Substitutions in a nanobody directed at a Lactococcus lactis XRE-family regulator

The nanobody covers a partly helical surface on a Lactococcus lactis transcriptional regulator with an XRE-family helix-turn-helix domain. Glutamates and hydrophobic side chains lie together on the helices, and the adjoining loops carry lysines and exposed backbone. All structures and changes in binding described here come from computation, and none has been checked by experiment.

Target sequence: MSNDKFYYRLKMLCDNAGKSINEVEKELNYPRNALHNYKEGRTPSGLRLVELSEFFSVSPEYLLGLTDTKIKVKSNNSTELQRIINRIRIDVRELEKYLK

Starting nanobody: QVQLVESGGGLVQAGGSLRLSCAASGIIDDIMKMGWYRQAPGKERELVAGIGLGFGTTYYADSVKGRFTISRDNAKNTVYLQMNSLKPEDTAVYYCAAYYYYSSLPAYWGQGTQVTVSS

Predicted complex (target, then binder):
């Protein structure tokens, strides 16, 4: 299933945020090792998944390893896709400011 | 475009309370979460608290746990920071921030509101 990728993605998201797993546990007021224990390949509960999705601003599908992109297309409506594309462009412009 | 307007800052004695508000306006459909950051003179901007706009997941910096509470009013697109048991080290400019879909960085910042805690 996708549990092998969950911990890997969680770890990557923490690293990209400049935070340890322990720091994220503290910020979310989780018990010590609550996130570290997913290293063994367990699938998170739906509640935990939603909370992490909101904390990191990524889709639950990305966290579970069901997609390699952070972008979720909620609809086959081209307007929704255009909004997502525009948000990606804004993020890229903002990140580029920090590479200089 | 999203505009964030903070209010509620001011001068307060140690041990006192303040409530900050951040009203969001504009095209807000794609905002996934909002949060509060603060910056004291000579220091870097740091996270204080955040809240997801869907389920309502909250998170806090260690330094404010148990004293500060973040909440939201969906009807008004407003996020609040209730600050209790204030200490002089809480003195800073407090900034509201908002995140887009699937973004790891805030896309919008408010102008900031000064909070000063006197001893």
């Amino acid at each position: 299933m996708s549990n092998d990728k969950f911990y890997y993605r969680l770890k990557m998201l923490c690293d990209n945020a400049g935070k340890s797993i322990n720091e994220v546990e503290k910020e979310l007021n989780y018990p010590r090792n609550a996130l570290h224990n997913y290293k063994e390949g367990r699938t998170p509960s739906g509640l935990r998944l939603v909370e992490l999705s909101e904390f990191f601003s990524v889709s639950p599908e990305y966290l579970l390893g069901l997609t390699d992109t952070k972008i979720k297309v909620k609809s086959n409506n081209s307007t929704e896709l255009q909004r997502i594309i525009n948000r990606i462009r804004i993020d890229v412009r903002e990140l580029e400011k920090y590479l200089k | 475009q999203v505009q964030l307007v903070e209010s509620g800052g001011g001068l307060v004695q140690a041990g006192g309370s303040l409530r900050l508000s951040c009203a969001a306006s504009g095209i807000i459909d794609d905002i996934m979460k909002m949060g509060w950051y603060r910056q004291a003179p000579g220091k870097e901007r740091e996270l204080v608290a955040g809240i997801g706009l869907g389920f309502g997941t909250t998170y806090y910096a260690d330094s404010v746990k148990g004293r500060f509470t973040i909440s939201r009013d969906n009807a008004k697109n407003t996020v609040y920071l209730q600050m209790n048991s204030l200490k002089p080290e809480d003195t800073a400019v407090y900034y509201c921030a908002a995140y887009y879909y699937y973004s790891s960085l805030p896309a919008y910042w408010g102008q900031g509101t000064q909070v000063t805690v006197s001893s």

Residues are numbered sequentially along each chain, without an antibody numbering scheme. Each step alters the working design, the best one so far, and is compared with it.

1. Tyr101Arg in CDR3 is predicted to weaken binding greatly. The tyrosine only grazes target Ser57, so its contacts do not explain the loss, and the variant cannot be placed reliably on the target. The added positive charge may be unwelcome near target Lys72, Arg83 and Arg87.

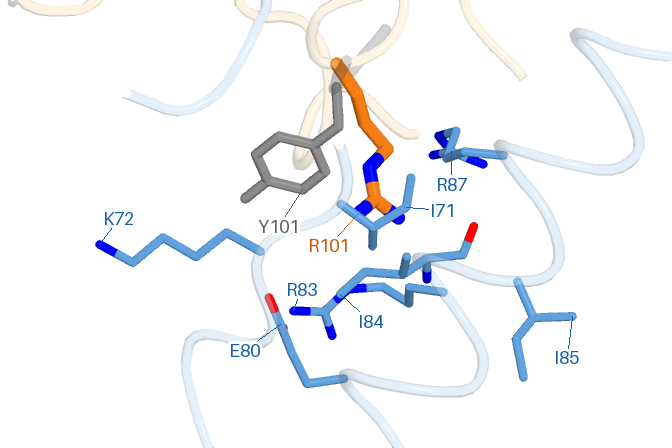
Tyr101Arg overlaid on the earlier pose near target Lys72, Arg83 and Arg87, with the old side chain gray, the new one orange and target residues blue. Each close-up shows one of several predicted models, with close polar atoms joined by dashes; the discussion ignores those that don't recur across predictions.

2. With Ser103Lys in CDR3, computed binding goes down sharply. The serine's backbone hydrogen-bonds to target Ser57, whereas the variant has no dependable binding mode. A long, charged side chain may be hard to accommodate where the loop lies this close.

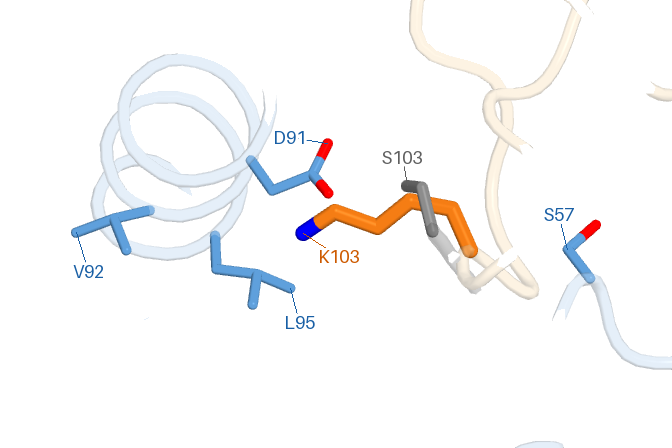
Ser103Lys overlaid on the earlier pose, with target Ser57, Asp91, Val92 and Leu95.

3. Gly54Arg and Thr57Arg in CDR2, together with Ser103Gly, come out far behind in the prediction. Binder Gly54 and Thr57 both hydrogen-bond to target Glu54, and the threonine also rests against Glu51. No reliable complex emerges. Arginines might seem suited to these acids but could crowd a close-fitting loop, although the three effects cannot be separated.

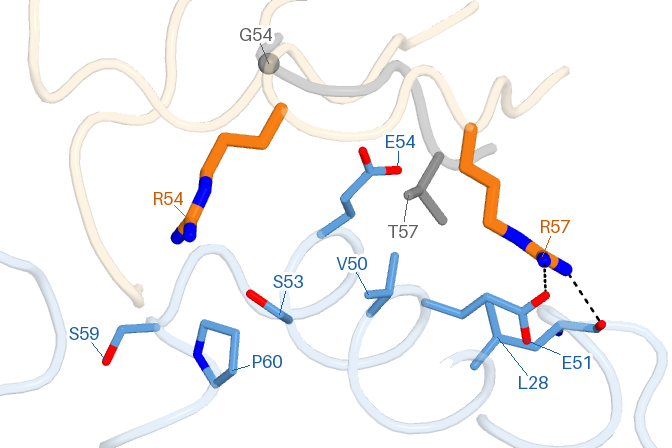
Thr57Arg and Gly54Arg beside target Val50, Glu51, Ser53 and Glu54.

4. Asp30Gln in CDR1 leaves predicted binding unchanged. The aspartate forms a salt bridge with target Arg87, while the neutral glutamine finds no lasting partner. The bridge therefore seems to contribute little, and the working design keeps Asp30.

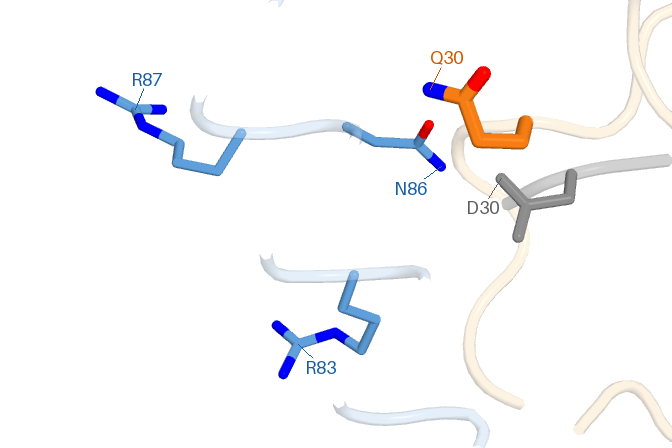
Asp30Gln with target Arg83, Asn86 and Arg87.

5. Predicted binding is greatly reduced by Phe55Leu and Thr57Lys in CDR2 combined with Tyr99Ala in CDR3. Binder Phe55 lies against target Leu47, Val50 and Glu51, Thr57 bonds to target Glu54, and Tyr99 hardly reaches the target. The variant's position is uncertain. Losing both the ring and the threonine hydroxyl is a plausible cause, but no substitution is isolated.

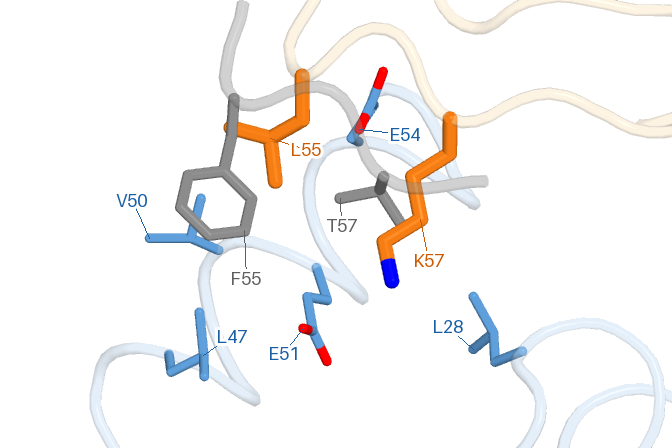
Phe55Leu and Thr57Lys near target Leu47, Val50, Glu51 and Glu54.

6. Tyr59Trp in CDR2 is predicted to strengthen binding. The tryptophan keeps the tyrosine's contacts with target Glu27, Leu28 and Phe55 and extends to Glu54, while binder Lys33 gains a hydrogen bond to target Ser57. The larger indole ring probably covers this partly hydrophobic patch more fully. Trp59 enters the working design.

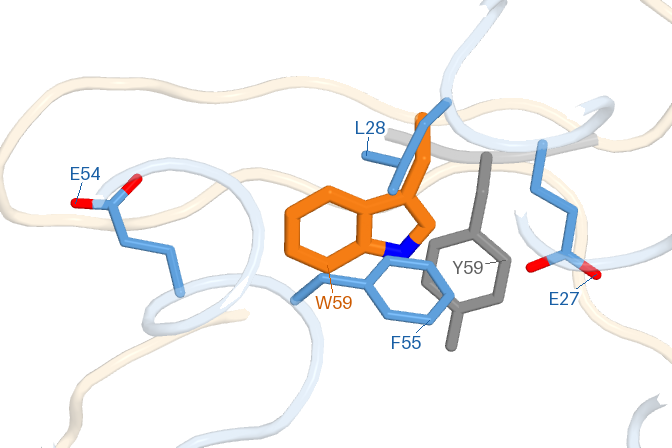
Tyr59Trp against target Glu27, Leu28, Glu54 and Phe55.

7. Computed binding goes up with Phe55Tyr, Tyr101Asn and Tyr102Gly together. Binder Tyr55 preserves the phenylalanine's contacts with target Leu47 and Val50 and its backbone bond to Glu54. In the working design, Tyr101 touches target Lys72 and Tyr102 touches Ile71. Asn101 now meets both and hydrogen-bonds to the Lys72 backbone, while Gly102 pairs backbone to backbone with target Ser57.

The nanobody also shifts, bringing its Met32 against target Lys72 and its framework Leu47 against target Glu27, and losing the bond from Lys33 to target Ser57. Smaller side chains may let CDR3 settle closer, but the gain belongs to the set. All three are carried forward.

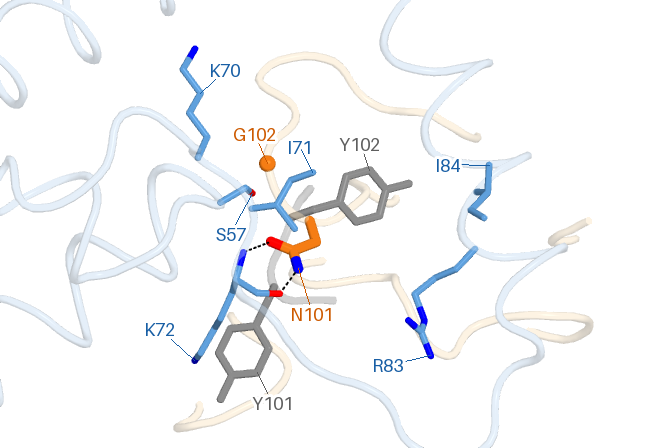
Tyr102Gly and Tyr101Asn beside target Ser57, Lys70, Ile71 and Lys72.

8. Tyr99Asn in CDR3 comes out ahead in the prediction. Both residues make only glancing contact with target Ser57, so the contacts offer no explanation, and an effect on the loop's shape is one possibility. Asn99 joins the working design.

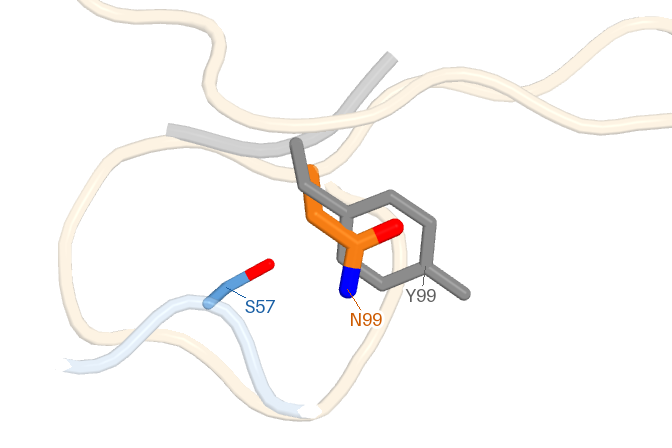
Tyr99Asn with target Ser57.

9. Combining Asp30Glu in CDR1 with Gly52Asn and Leu53Arg in CDR2 is predicted to weaken binding severely. Asp30 only brushes target Lys74, the other two only brush target Glu54, and the variant has no well-defined placement. With so little direct contact to lose, distortion of CDR2 is a possible cause, though it cannot be pinned on one residue.

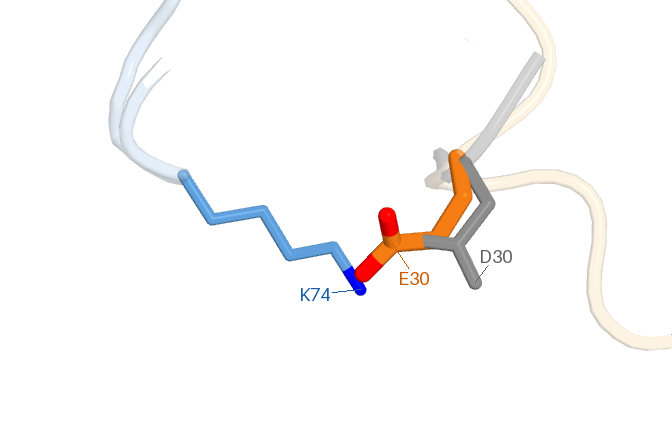
Asp30Glu overlaid on the earlier pose, with target Lys74.

10. Computed binding goes down steeply with Gly52Pro, Gly54Arg and Gly102Lys. Binder Gly52 is at the fringe of target Glu54, Gly54 bonds to that glutamate through its backbone, and Gly102 does likewise with target Ser57. No convincing complex is found. Glycine permits tight turns and close approach, which any of these replacements might obstruct.

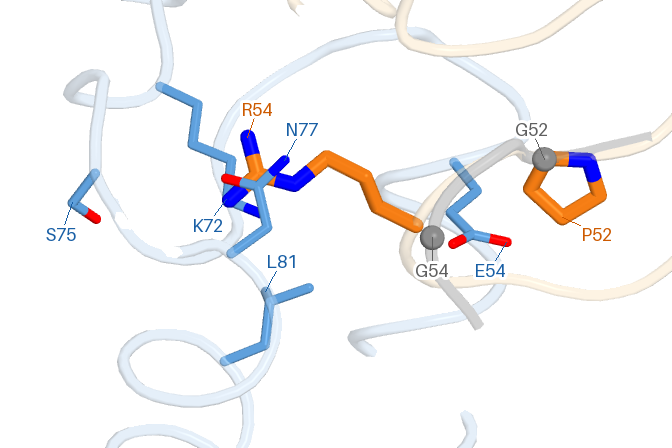
Gly54Arg and Gly52Pro overlaid on the earlier pose, with target Glu54, Lys72, Ser75 and Asn77.

11. Predicted binding is essentially unchanged by Asp30Asn. The asparagine leans on target Lys74, which the aspartate scarcely reaches, but binder Leu47 loses contact with target Glu27. As in step 4, the negative charge appears dispensable. The substitution is not retained.

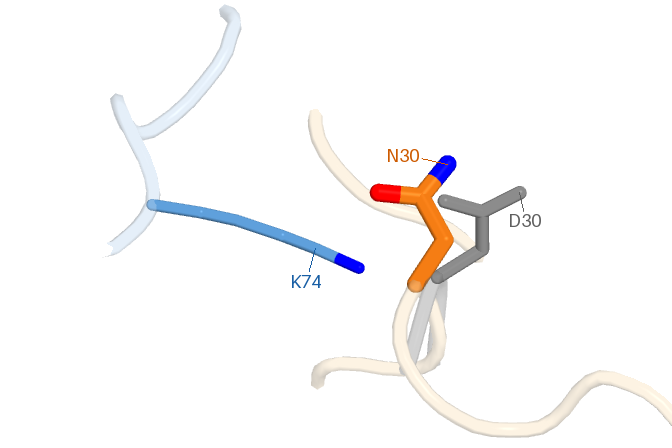
Asp30Asn next to target Lys74.

12. Asp29Gly in CDR1 comes out about level in the prediction. A marginal contact with target Lys74 becomes a hydrogen bond from the glycine backbone. Greater loop flexibility might offset that bond, or this edge of the interface may matter little. Asp29 stays.

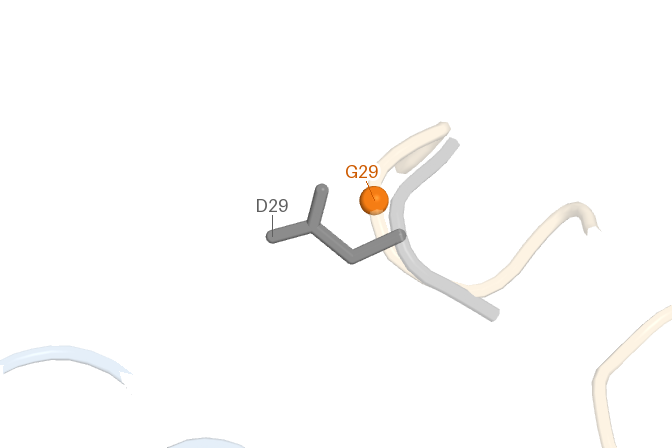
Asp29Gly, with no target residue close enough to be drawn.

13. With Lys33Arg in CDR1, computed binding holds steady. Both side chains hydrogen-bond to the backbone of target Phe55. The arginine lies against target Ser57 instead of Phe55, and binder Ser104 gains contact with target Phe56. Either long, basic donor seems to serve, and Lys33 is kept.

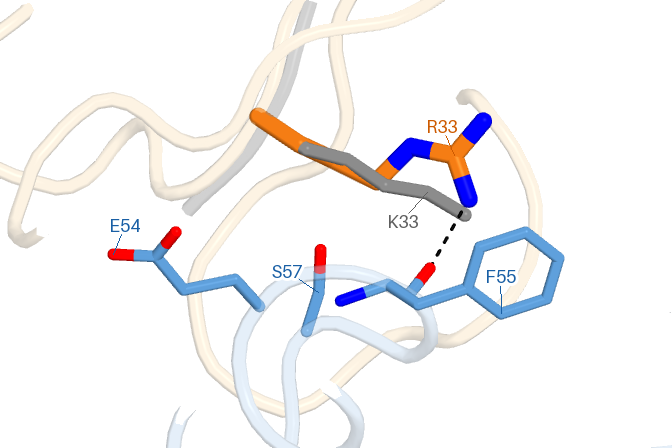
Lys33Arg with target Glu54, Phe55 and Ser57.

14. Tyr100Asp in CDR3 makes no appreciable difference to predicted binding. The tyrosine skims target Ser57, whereas the aspartate's backbone hydrogen-bonds to it and binder Lys33 also comes against it. The ring appears unnecessary in this design, but the added contacts bring no net gain, so Tyr100 remains.

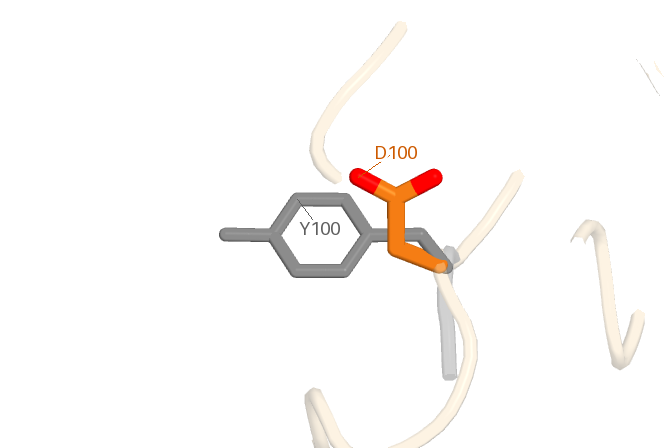
Tyr100Asp, shown without target residues because none is near enough.

15. Computed binding stays about the same with Ser103Ala. Serine and alanine alike make only faint contact with target Phe56 and Ser57. The hydroxyl seems expendable, and comparison with the lysine of step 2, tried in an earlier design, suggests a preference for a small residue. The working design is unaltered.

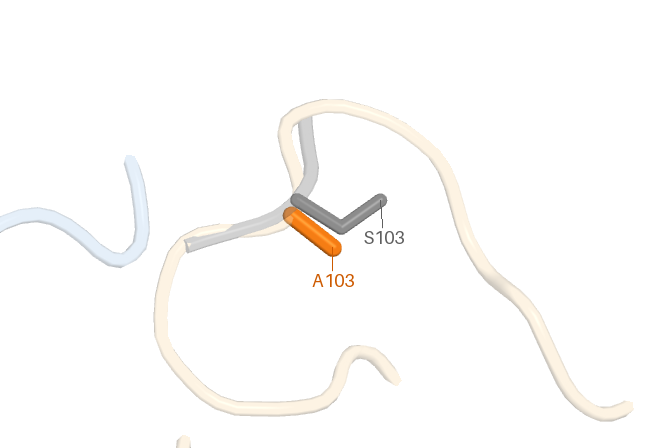
Ser103Ala, with no target residue within drawing range.

16. Tyr55Ser in CDR2 falls far behind in the prediction. The serine keeps the backbone bond to target Glu54 and adds another hydrogen bond to it, but the ring's contacts with target Leu47 and Val50 disappear. Binder Gly56 and Thr57 also lose their backbone bonds to Glu54, and binder Leu47 parts from target Glu27. The ring probably both buries hydrophobic surface and holds CDR2 in place, which one extra polar bond cannot replace.

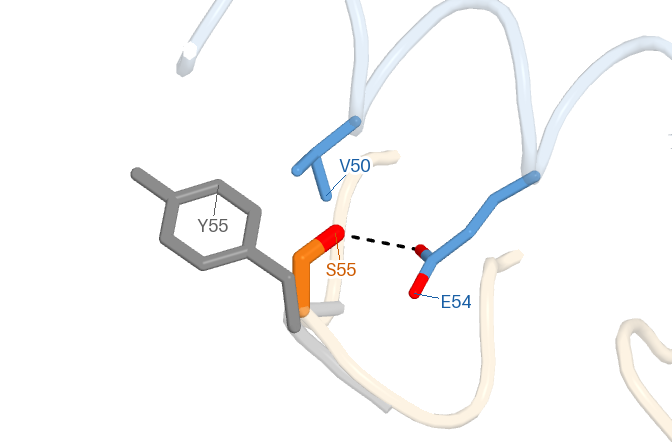
Tyr55Ser beside target Val50 and Glu54.

17. Predicted binding is reduced by Asn99Tyr, Asn101Ile and Ser104Lys in CDR3. Position 99 still only grazes target Ser57. Ile101 touches target Ile71 but loses the asparagine's contact and hydrogen bond with Lys72, while Lys104 reaches target Asn16, which the serine hardly meets. Binder Met32 trades target Lys72 for Glu54, and binder Leu47 leaves target Glu27. The lost bond and the reversal of step 8 could both contribute, in unknown proportions.

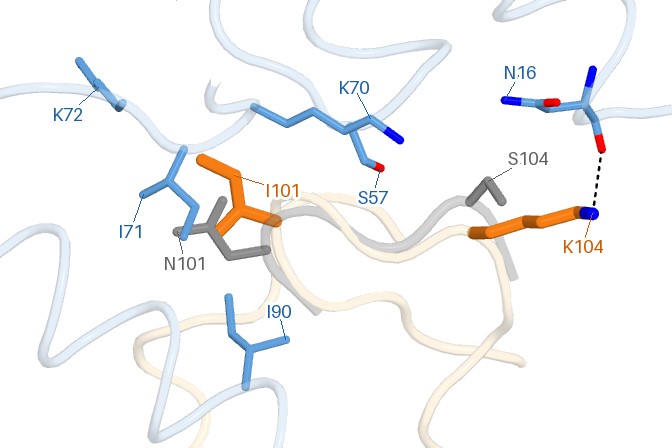
Asn101Ile and Ser104Lys with target Asn16, Ser57, Ile71 and Lys72.

The best design is the one reached in step 8, carrying Phe55Tyr, Tyr59Trp, Tyr99Asn, Tyr101Asn and Tyr102Gly. Its predicted binding is greatly improved over the start, and its modelled interface is of moderate confidence.

Final nanobody: QVQLVESGGGLVQAGGSLRLSCAASGIIDDIMKMGWYRQAPGKERELVAGIGLGYGTTWYADSVKGRFTISRDNAKNTVYLQMNSLKPEDTAVYYCAANYNGSSLPAYWGQGTQVTVSS

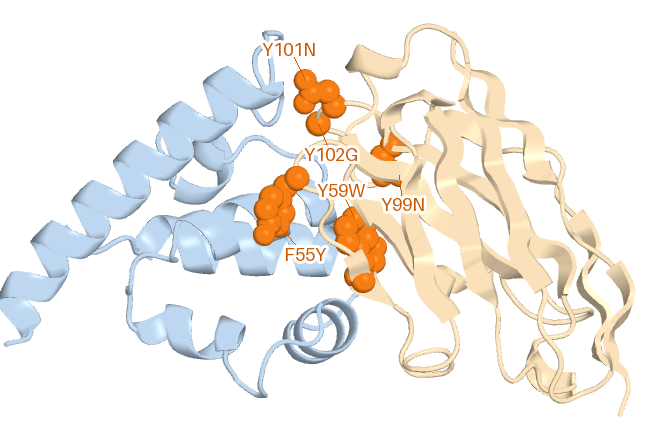
The final complex, with the target pale blue, the binder pale orange and the side chains that differ from the start as orange spheres.

The predictions favor an interface centered on CDR2, with an aromatic ring at binder position 55 over target Leu47 and Val50, and tryptophan at 59 across target Glu27, Leu28, Glu54 and Phe55. Binder Gly54, Tyr55, Gly56 and Thr57 surround target Glu54 with backbone hydrogen bonds, and the threonine adds one from its side chain. Lysine or arginine at binder position 33 supplies a donor to the target Phe55 backbone.

In CDR3 the predictions favor compact residues: asparagine at 99, serine or alanine at 103, and Asn101 with Gly102, introduced together, bonding to the backbones of target Lys72 and Ser57. Binder positions 29, 30 and 100 tolerate the substitutions tried singly. The changes to avoid are serine in place of the ring at 55, arginine at 101 and lysine at 103. Replacing binder Gly52, Gly54 or Thr57 also fares poorly, even with basic residues facing the target's glutamates, although that evidence comes only from combined substitutions.